# Nanobody recognition of a Rab-GAP TBC domain-containing protein

The target was a Rab-GAP TBC domain-containing protein from Protostomia.

Target sequence: MMGLLSNMLKTKDIDIYEHLKSQELHPQYYSFRSLTLLLSQEFSLPDVLRIWDSVFLDEQRFNFLIKICCSMILIQREAILENDFASNVKLLQNYPRIDINVVITYAVSLA

Starting nanobody, numbered sequentially along the chain: QVQLQESGGGLVQPGGSLRLSCAASGTSSLSDLTGWYRQAPGKERELVASIVNEAVIDYAESVEGRFTISRDNVKNTLYLQMNSLKPEDTAMYYCRDYRRNSWGQGTQVTVSS

Predicted complex (target, then binder):
């Protein structure tokens, strides 16, 4: 997970990648928890846990999970580039409210 | 720093049409990820449509086939064409720029006979 997310960020938005790297901020430490919280707005916790079981057993679904995490970071581009380390940690830990379908569909659009 | 302003709302009869506009002001432009929301009296704000650049991401089921989201990146304007309007479409309509987490002030759409 760590190398895949970082490599995707580098490919999709070098400015975000370099900014987070300069802060020694590792977005993979926050992305899974933040995505779980977003999904819990739409699904029950048992259903979210079943989704995670399916994702981790399927390479194709796992790669899509990485795209979703990347889209969450890309969506916050302007804030991330303006923020210091502490503000970016808070942003990623308390991801702003958003309809999960927007995040998922944006991830699909990254192709 | 980005200011969003909606326009084009109003009173219209059932079956009528309206076109909403949302513009960013100042020296900034809209980001690539924007959308329209609405809030009817006593209800929570709900997503109506969203778009990445000029490619549509999603429509709410209740408006699909009747509403069209689009944008003109030269004019820096987001649009919502609303056709076949129904009384249940009555709401305050807001544009959103997701990457700036910015909202407009809203424009009222009222559909009544």
């Amino acid at each position: 997970m760590m190398g895949l997310l970082s490599n995707m960020l580098k490919t999709k938005d070098i400015d975000i990648y370099e900014h987070l790297k300069s802060q020694e901020l590792h977005p993979q430490y926050y992305s899974f928890r933040s995505l779980t919280l977003l999904l819990s707005q739409e699904f029950s916790l048992p259903d979210v846990l079943r989704i995670w079981d399916s994702v981790f057993l399927d390479e194709q679904r796992f790669n899509f999970l990485i795209k979703i995490c990347c889209s969450m970071i890309l969506i916050q581009r302007e804030a991330i580039l303006e923020n210091d380390f502490a503000s970016n940690v808070k942003l990623l830990q308390n991801y702003p409210r958003i309809d999960i379908n927007v995040v998922i569909t944006y991830a699909v659009s990254l192709a | 720093q980005v200011q969003l302003q909606e326009s084009g709302g109003g009173l219209v009869q059932p079956g009528g049409s309206l076109r909403l506009s949302c513009a960013a002001s100042g020296t900034s432009s809209l980001s690539d990820l924007t959308g329209w929301y609405r809030q009817a009296p006593g209800k929570e704000r709900e997503l109506v449509a969203s778009i990445v650049n000029e490619a549509v991401i999603d429509y709410a089921e209740s408006v699909e086939g009747r509403f069209t989201i689009s944008r003109d990146n030269v004019k820096n304007t987001l649009y919502l064409q609303m056709n076949s309007l129904k009384p249940e479409d009555t709401a305050m309509y807001y544009c959103r720029d997701y990457r700036r987490n910015s909202w407009g002030q809203g424009t009222q759409v009222t559909v009544s006979s």

All structures and outcomes described here come from computational prediction, and real binding may differ.

## I57T

Replacing I57 in the nanobody's CDR2 with threonine was predicted to be advantageous. The isoleucine had rested against target T105, which the smaller, more polar threonine only grazed. Meanwhile, binder V52 gained contact with target T105 and S109, and binder D58 also reached T105. Trimming one side chain may have let its neighbours settle against the target helix. This candidate became the parent, the design on which further replacements were made.

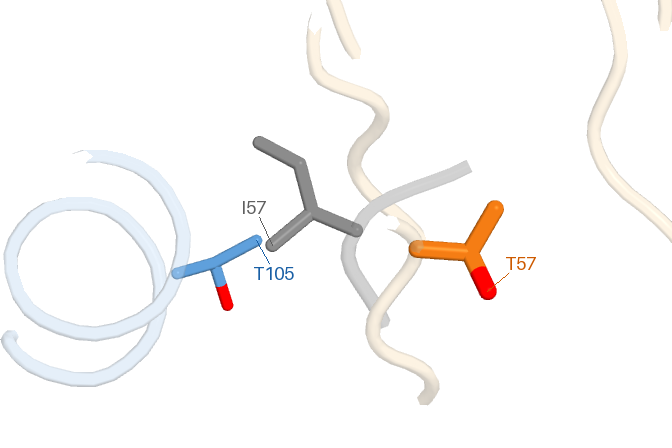
I57T beside target T105, with the old side chain in gray, the new one in orange and target residues in blue. These views use one predicted model apiece and draw its polar contacts as dashes; a bond that most other predictions lack is treated as absent in the text.

## D32S, S50D and R99S

Together, D32S in CDR1, S50D in CDR2 and R99S in CDR3 were predicted to be severely damaging. The candidate could not be placed reliably on the target. In the parent, D32 and R99 both hydrogen-bonded to target Y106, and R99 also bonded to the backbone of target L74 and formed a salt bridge with D13. Serine probably lacked the reach for arginine's contacts, while S50D put a charge near target V102 and T105. The parent was kept.

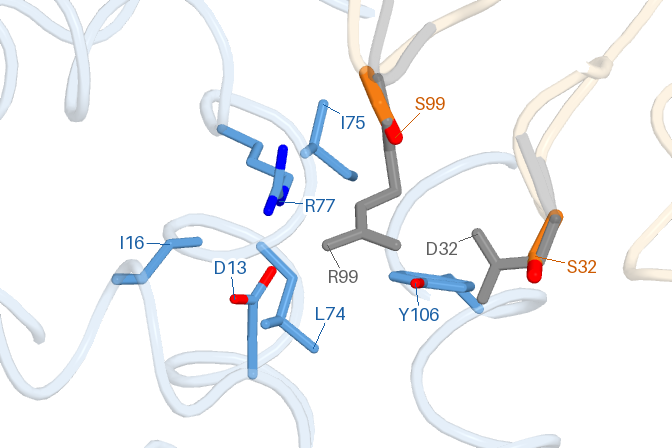
R99S and D32S laid onto the parent's pose, near target D13, L74, R77 and Y106.

## L33I, Y98F and R99Q

A candidate combining L33I in CDR1 with Y98F and R99Q in CDR3 was predicted to be advantageous. I33 kept leucine's contacts with target V102 and Y106 but lost I75, and F98 stayed against target V102 while losing I98. Q99 gave up the salt bridge to target D13 yet preserved the hydrogen bonds to Y106 and the L74 backbone.

The neutral amide also removed a positive charge from beside target R77. Relief of that repulsion may have outweighed the lost contacts, although no replacement was tested alone. All three were carried forward.

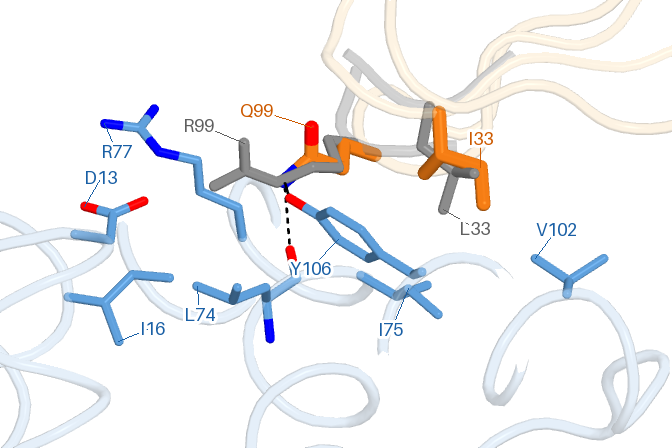
R99Q and L33I among target D13, L74, I75, R77, V102 and Y106.

## T34M and V52A

The prediction for T34M in CDR1 with V52A in CDR2 was advantageous. Neither residue at position 34 made a lasting contact with the target. A52 retained valine's contacts with target T105 and Y106 but no longer reached S109. Instead, binder N53 met S109 and hydrogen-bonded to it, and binder V56 came against T105, while Q99 lost its nonpolar contact with Y106. The smaller alanine may have let CDR2 lie closer, though an indirect contribution from methionine could not be excluded. This candidate became the parent.

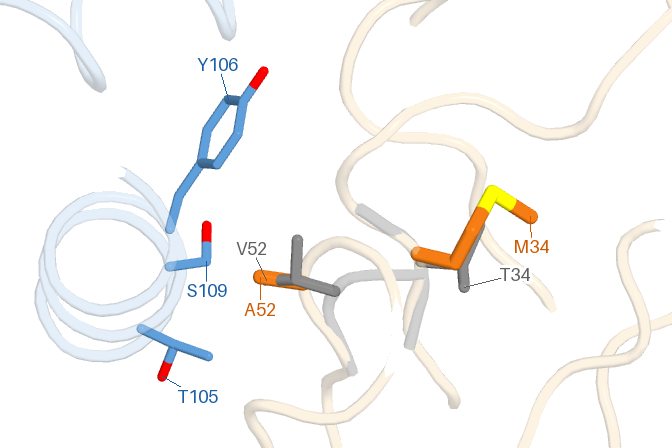
V52A and T34M, shown with target T105, Y106 and S109.

## I33K and R100K

Introducing lysines through I33K in CDR1 and R100K in CDR3 was predicted to be highly damaging, and no dependable complex emerged. I33 had lain against target V102 and Y106, a largely nonpolar surface where a charge would probably be costly to bury. R100K conserved the charge of a residue that only brushed target E78, making I33K the likelier, though unproven, cause. Neither was retained.

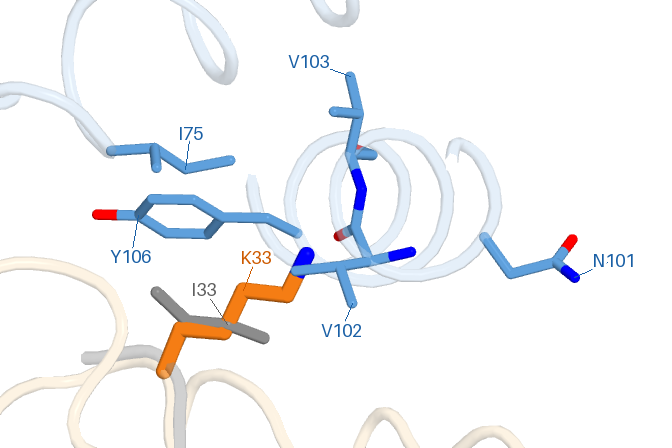
I33K laid onto the parent's pose, near target I75, V102 and Y106.

## F98M and R100S

The CDR3 pair F98M and R100S was also predicted to be very damaging, leaving the binding position uncertain. Methionine kept the hydrophobicity of F98 but lacked the rigid ring that had covered target V102. Serine removed the positive charge near target E78. Either loss could have mattered, and the parent stood.

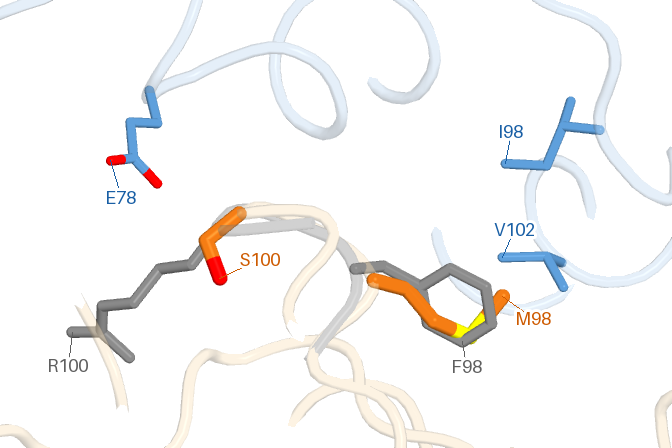
F98M and R100S superimposed on the parent's pose, with target E78, I98 and V102.

## N53T and V56S

In CDR2, N53T and V56S were predicted to be tolerated, with little net change. T53 lost asparagine's hydrogen bond to target S109. V56 had contacted target T105, V108 and S109, whereas S56 kept the S109 contact and hydrogen-bonded to the T105 backbone. Binder D58 also lost touch with T105. The new bond may have offset these losses, but without a gain the parent was kept.

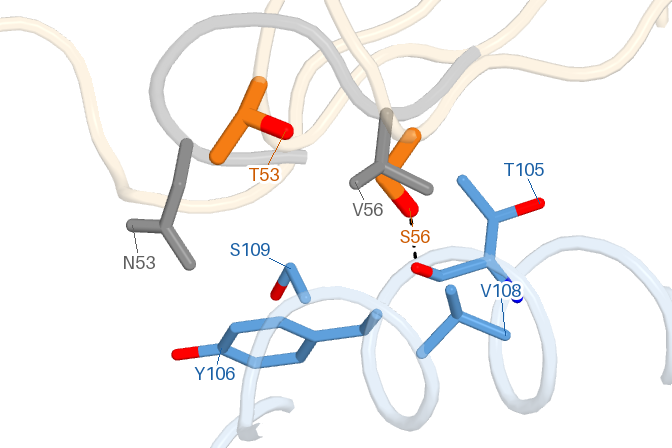
V56S and N53T alongside target T105, Y106, V108 and S109.

## S50R, V56I and F98W

S50R and V56I in CDR2, combined with F98W in CDR3, were predicted to be strongly damaging. No convincing arrangement of the two proteins was found. All three enlarged a side chain: S50 had skimmed target T105, V56 had lain along T105, V108 and S109, and F98 had met V102. Crowding was a plausible explanation, particularly from the long, charged arginine. The candidate was dropped.

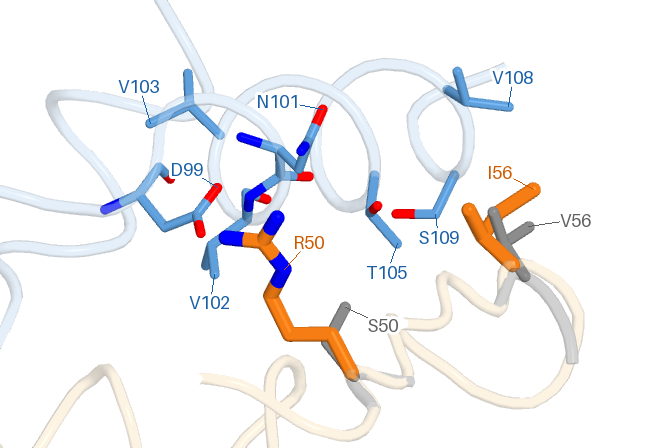
V56I and S50R laid onto the parent's pose, near target V102, T105, V108 and S109.

## D32E and A52L

Pairing D32E in CDR1 with A52L in CDR2 was predicted to do severe damage, and the complex became too uncertain to interpret. Both original residues had contacted target Y106. The longer glutamate may have misplaced the hydrogen-bonding carboxylate, while leucine may have been too large for alanine's place against target T105 and Y106. The parent remained unchanged.

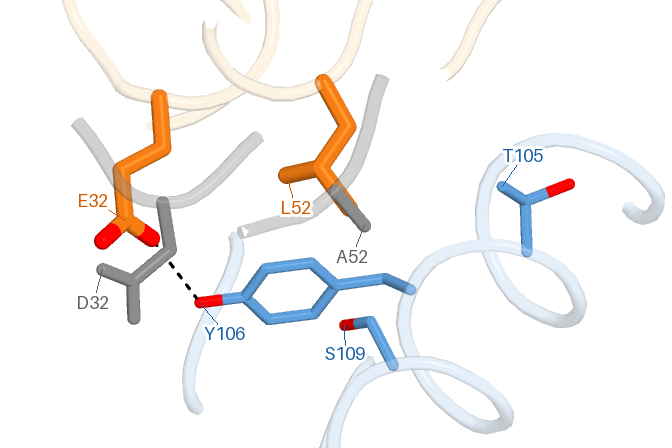
A52L and D32E with target T105, Y106 and S109.

## D32Y

On its own, D32Y in CDR1 was predicted to be severely damaging. The aspartate had sat against target Y106 and hydrogen-bonded to it, but with tyrosine the nanobody had no well-defined placement. Although two aromatic rings can stack favorably, this site apparently could not accommodate a second one. D32 was kept.

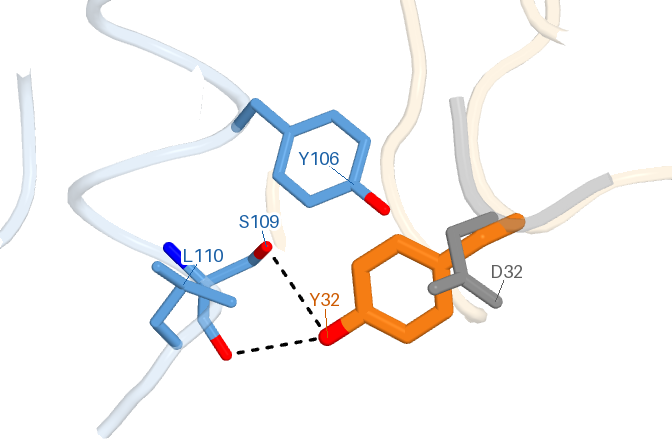
D32Y near target Y106, S109 and L110.

## S50T, F98Y and Q99E

Three modest replacements, S50T in CDR2 with F98Y and Q99E in CDR3, gave a strongly damaging prediction and no trustworthy complex. Q99 had hydrogen-bonded to target Y106 and the L74 backbone. Its amide can donate a hydrogen to a backbone carbonyl, which charged glutamate cannot, and this offered one explanation. Tyrosine at 98 had been compatible with earlier parents, while threonine added a methyl group near target T105. None was carried forward.

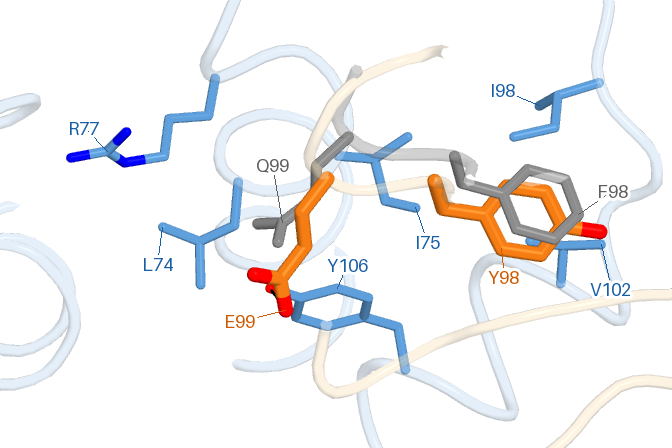
Q99E and F98Y with target L74, R77, I98, V102 and Y106.

## A52Q

The single CDR2 replacement A52Q was predicted to be highly damaging. Alanine's methyl group had fitted against target T105 and Y106, whereas the glutamine candidate found no reliable position. A long, polar side chain probably lacked both room and hydrogen-bonding partners there. A52 stayed in the parent.

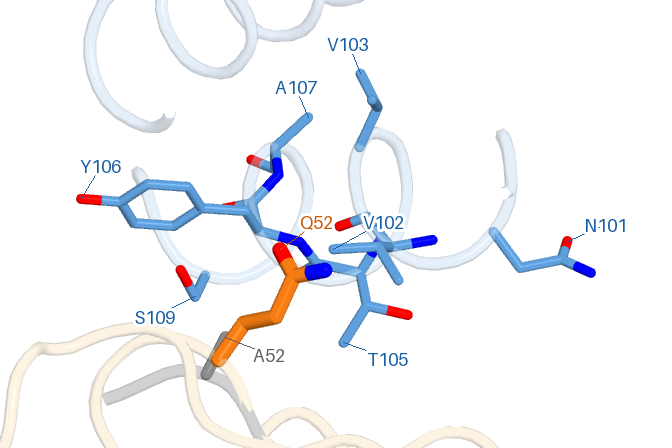
A52Q laid onto the parent's pose, with target V102, T105, Y106 and S109.

## D32A

D32A in CDR1 was predicted to be tolerated, performing about as well as the parent. Alanine remained against target Y106 without the hydrogen bond. Elsewhere, binder R100 gained contact with target E78, while Q99 lost its backbone hydrogen bond to that residue. The aspartate's bond thus seemed dispensable, suggesting that D32Y had suffered from bulk more than from lost polarity. The parent was retained.

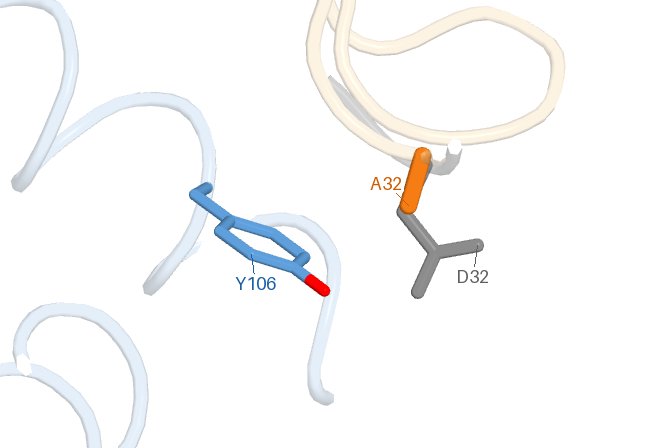
D32A beside target Y106.

## F98Q and R100N

Placing two amides in CDR3, through F98Q and R100N, was predicted to be very damaging. The candidate had no credible binding position. Glutamine was probably a poor substitute for the phenyl ring against hydrophobic target V102, and asparagine removed the charge near target E78. As with F98M and R100S, the effects could not be separated, and the pair was discarded.

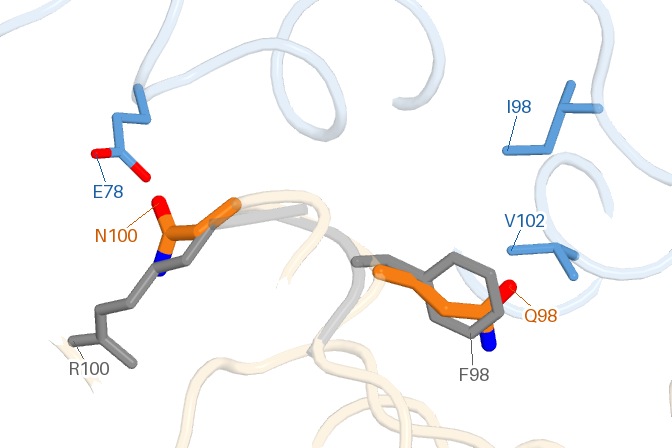
F98Q and R100N superimposed on the parent's pose, near target E78, I98 and V102.

## D32P, I33V and A52I

Severe damage was predicted for D32P and I33V in CDR1 with A52I in CDR2, and the interface could not be resolved. All three positions had contacted target Y106. Proline may have distorted the loop, valine shortened the side chain facing target V102, and isoleucine added bulk beside T105. The parent was kept.

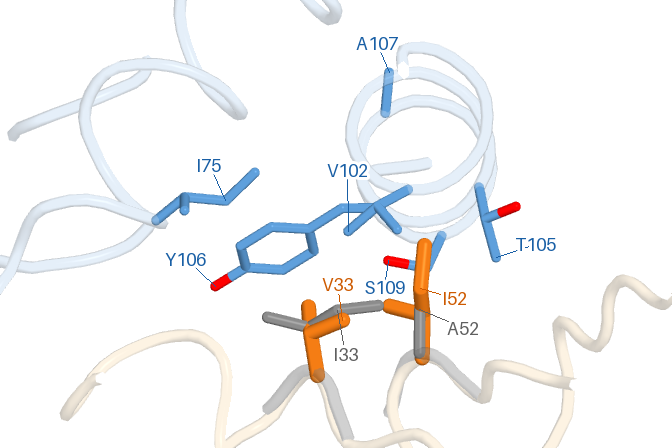
A52I and I33V laid onto the parent's pose, with target V102, T105 and Y106.

## A52V, D58N and Q99R

A52V and D58N in CDR2, together with Q99R in CDR3, were predicted to be strongly damaging, with no reliable complex. The reversions restored bulk against target T105 and Y106 and a positive charge near R77, while D58N neutralized a residue touching T105. Because V52 and R99 had coexisted in earlier parents, these contacts did not fully explain so large a decline. The candidate was set aside.

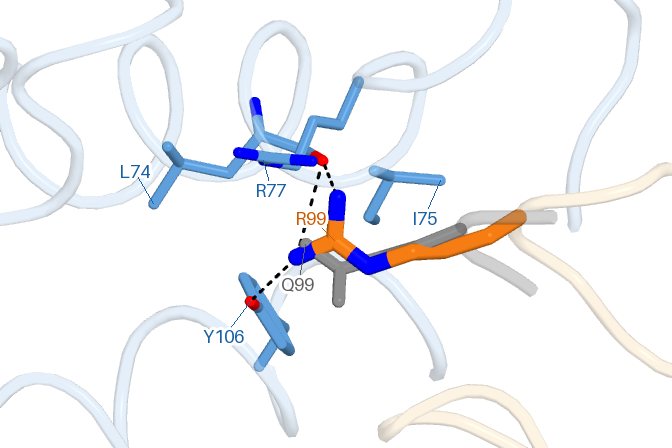
Q99R near target L74, I75, R77 and Y106.

## I33E, N53D and T57W

The combination of I33E in CDR1 with N53D and T57W in CDR2 was predicted to be highly damaging and left the nanobody's placement in doubt. Like lysine before it, glutamate at 33 would have brought a charge against target V102 and Y106. N53D charged the partner of target S109, and tryptophan added bulk near T105, where trimming had helped. Any of these could have contributed, and none was kept.

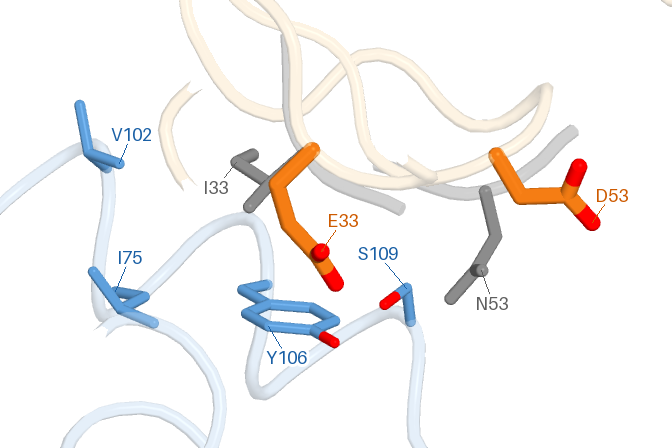
I33E and N53D laid onto the parent's pose, with target I75, V102, Y106 and S109.

## D32F, S50N and R100N

For D32F in CDR1, S50N in CDR2 and R100N in CDR3, the prediction was severely damaging, with no well-supported interface. Phenylalanine probably crowded target Y106, as tyrosine seemed to have done. The other replacements altered light contacts with target T105 and E78, and their share was unknown. The parent stood.

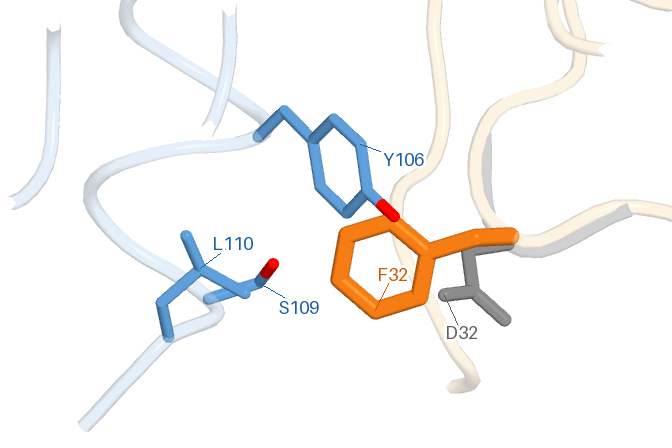
D32F superimposed on the parent's pose, near target Y106, S109 and L110.

## D32V and Q99D

D32V in CDR1 with Q99D in CDR3 was predicted to be very damaging, and no dependable placement resulted. Valine introduced a branched side chain beside target Y106. Aspartate, shorter than glutamine and lacking its hydrogen donor, probably could not link Y106 and the target's L74 backbone, whatever its attraction to nearby R77. Neither replacement was adopted.

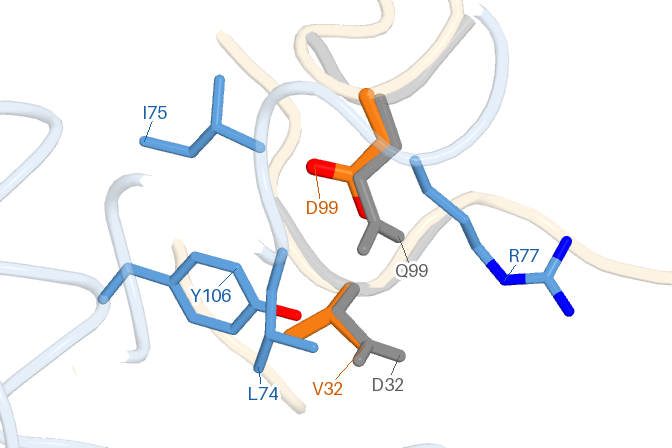
Q99D and D32V with target L74, I75, R77 and Y106.

## The final design

The best design was the parent established by T34M and V52A, which also carried I57T, L33I, Y98F and R99Q. It had a confidently modelled interface and was predicted to be far better than the starting nanobody.

Final sequence: QVQLQESGGGLVQPGGSLRLSCAASGTSSLSDIMGWYRQAPGKERELVASIANEAVTDYAESVEGRFTISRDNVKNTLYLQMNSLKPEDTAMYYCRDFQRNSWGQGTQVTVSS

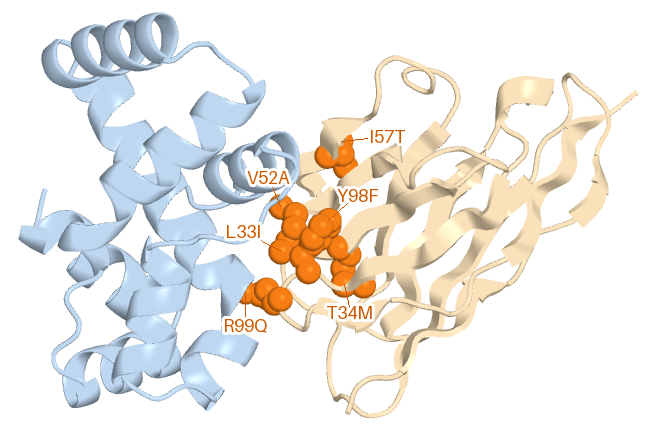
The whole final complex, with the target in pale blue, the binder in pale orange and side chains that differ from the start as orange spheres.

## What the target wants from a binder

The predictions favored compact side chains along the target helix bearing V102, T105, Y106 and S109. Hydrophobic I33 and F98 of the binder covered V102, joined by framework L47, which also met target D99. Alanine suited position 52 against T105 and Y106, and either aspartate or alanine suited position 32. Binder N53, V56 and D58 extended the contact along the helix, with some latitude at 53 and 56, and threonine was preferred to isoleucine at 57. At binder position 99, the best design used neutral glutamine to bond to both Y106 and the L74 backbone.

The clearest choices to avoid, each tested alone, were tyrosine at 32 and glutamine at 52. Evidence from combined replacements also argued against other bulky residues at those sites, charges at 33, acids at 99, larger residues at 50, and losing the phenyl ring at 98 or the arginine at 100. Overall, the predictions rewarded close fit and well-placed neutral hydrogen bonds over added size or charge.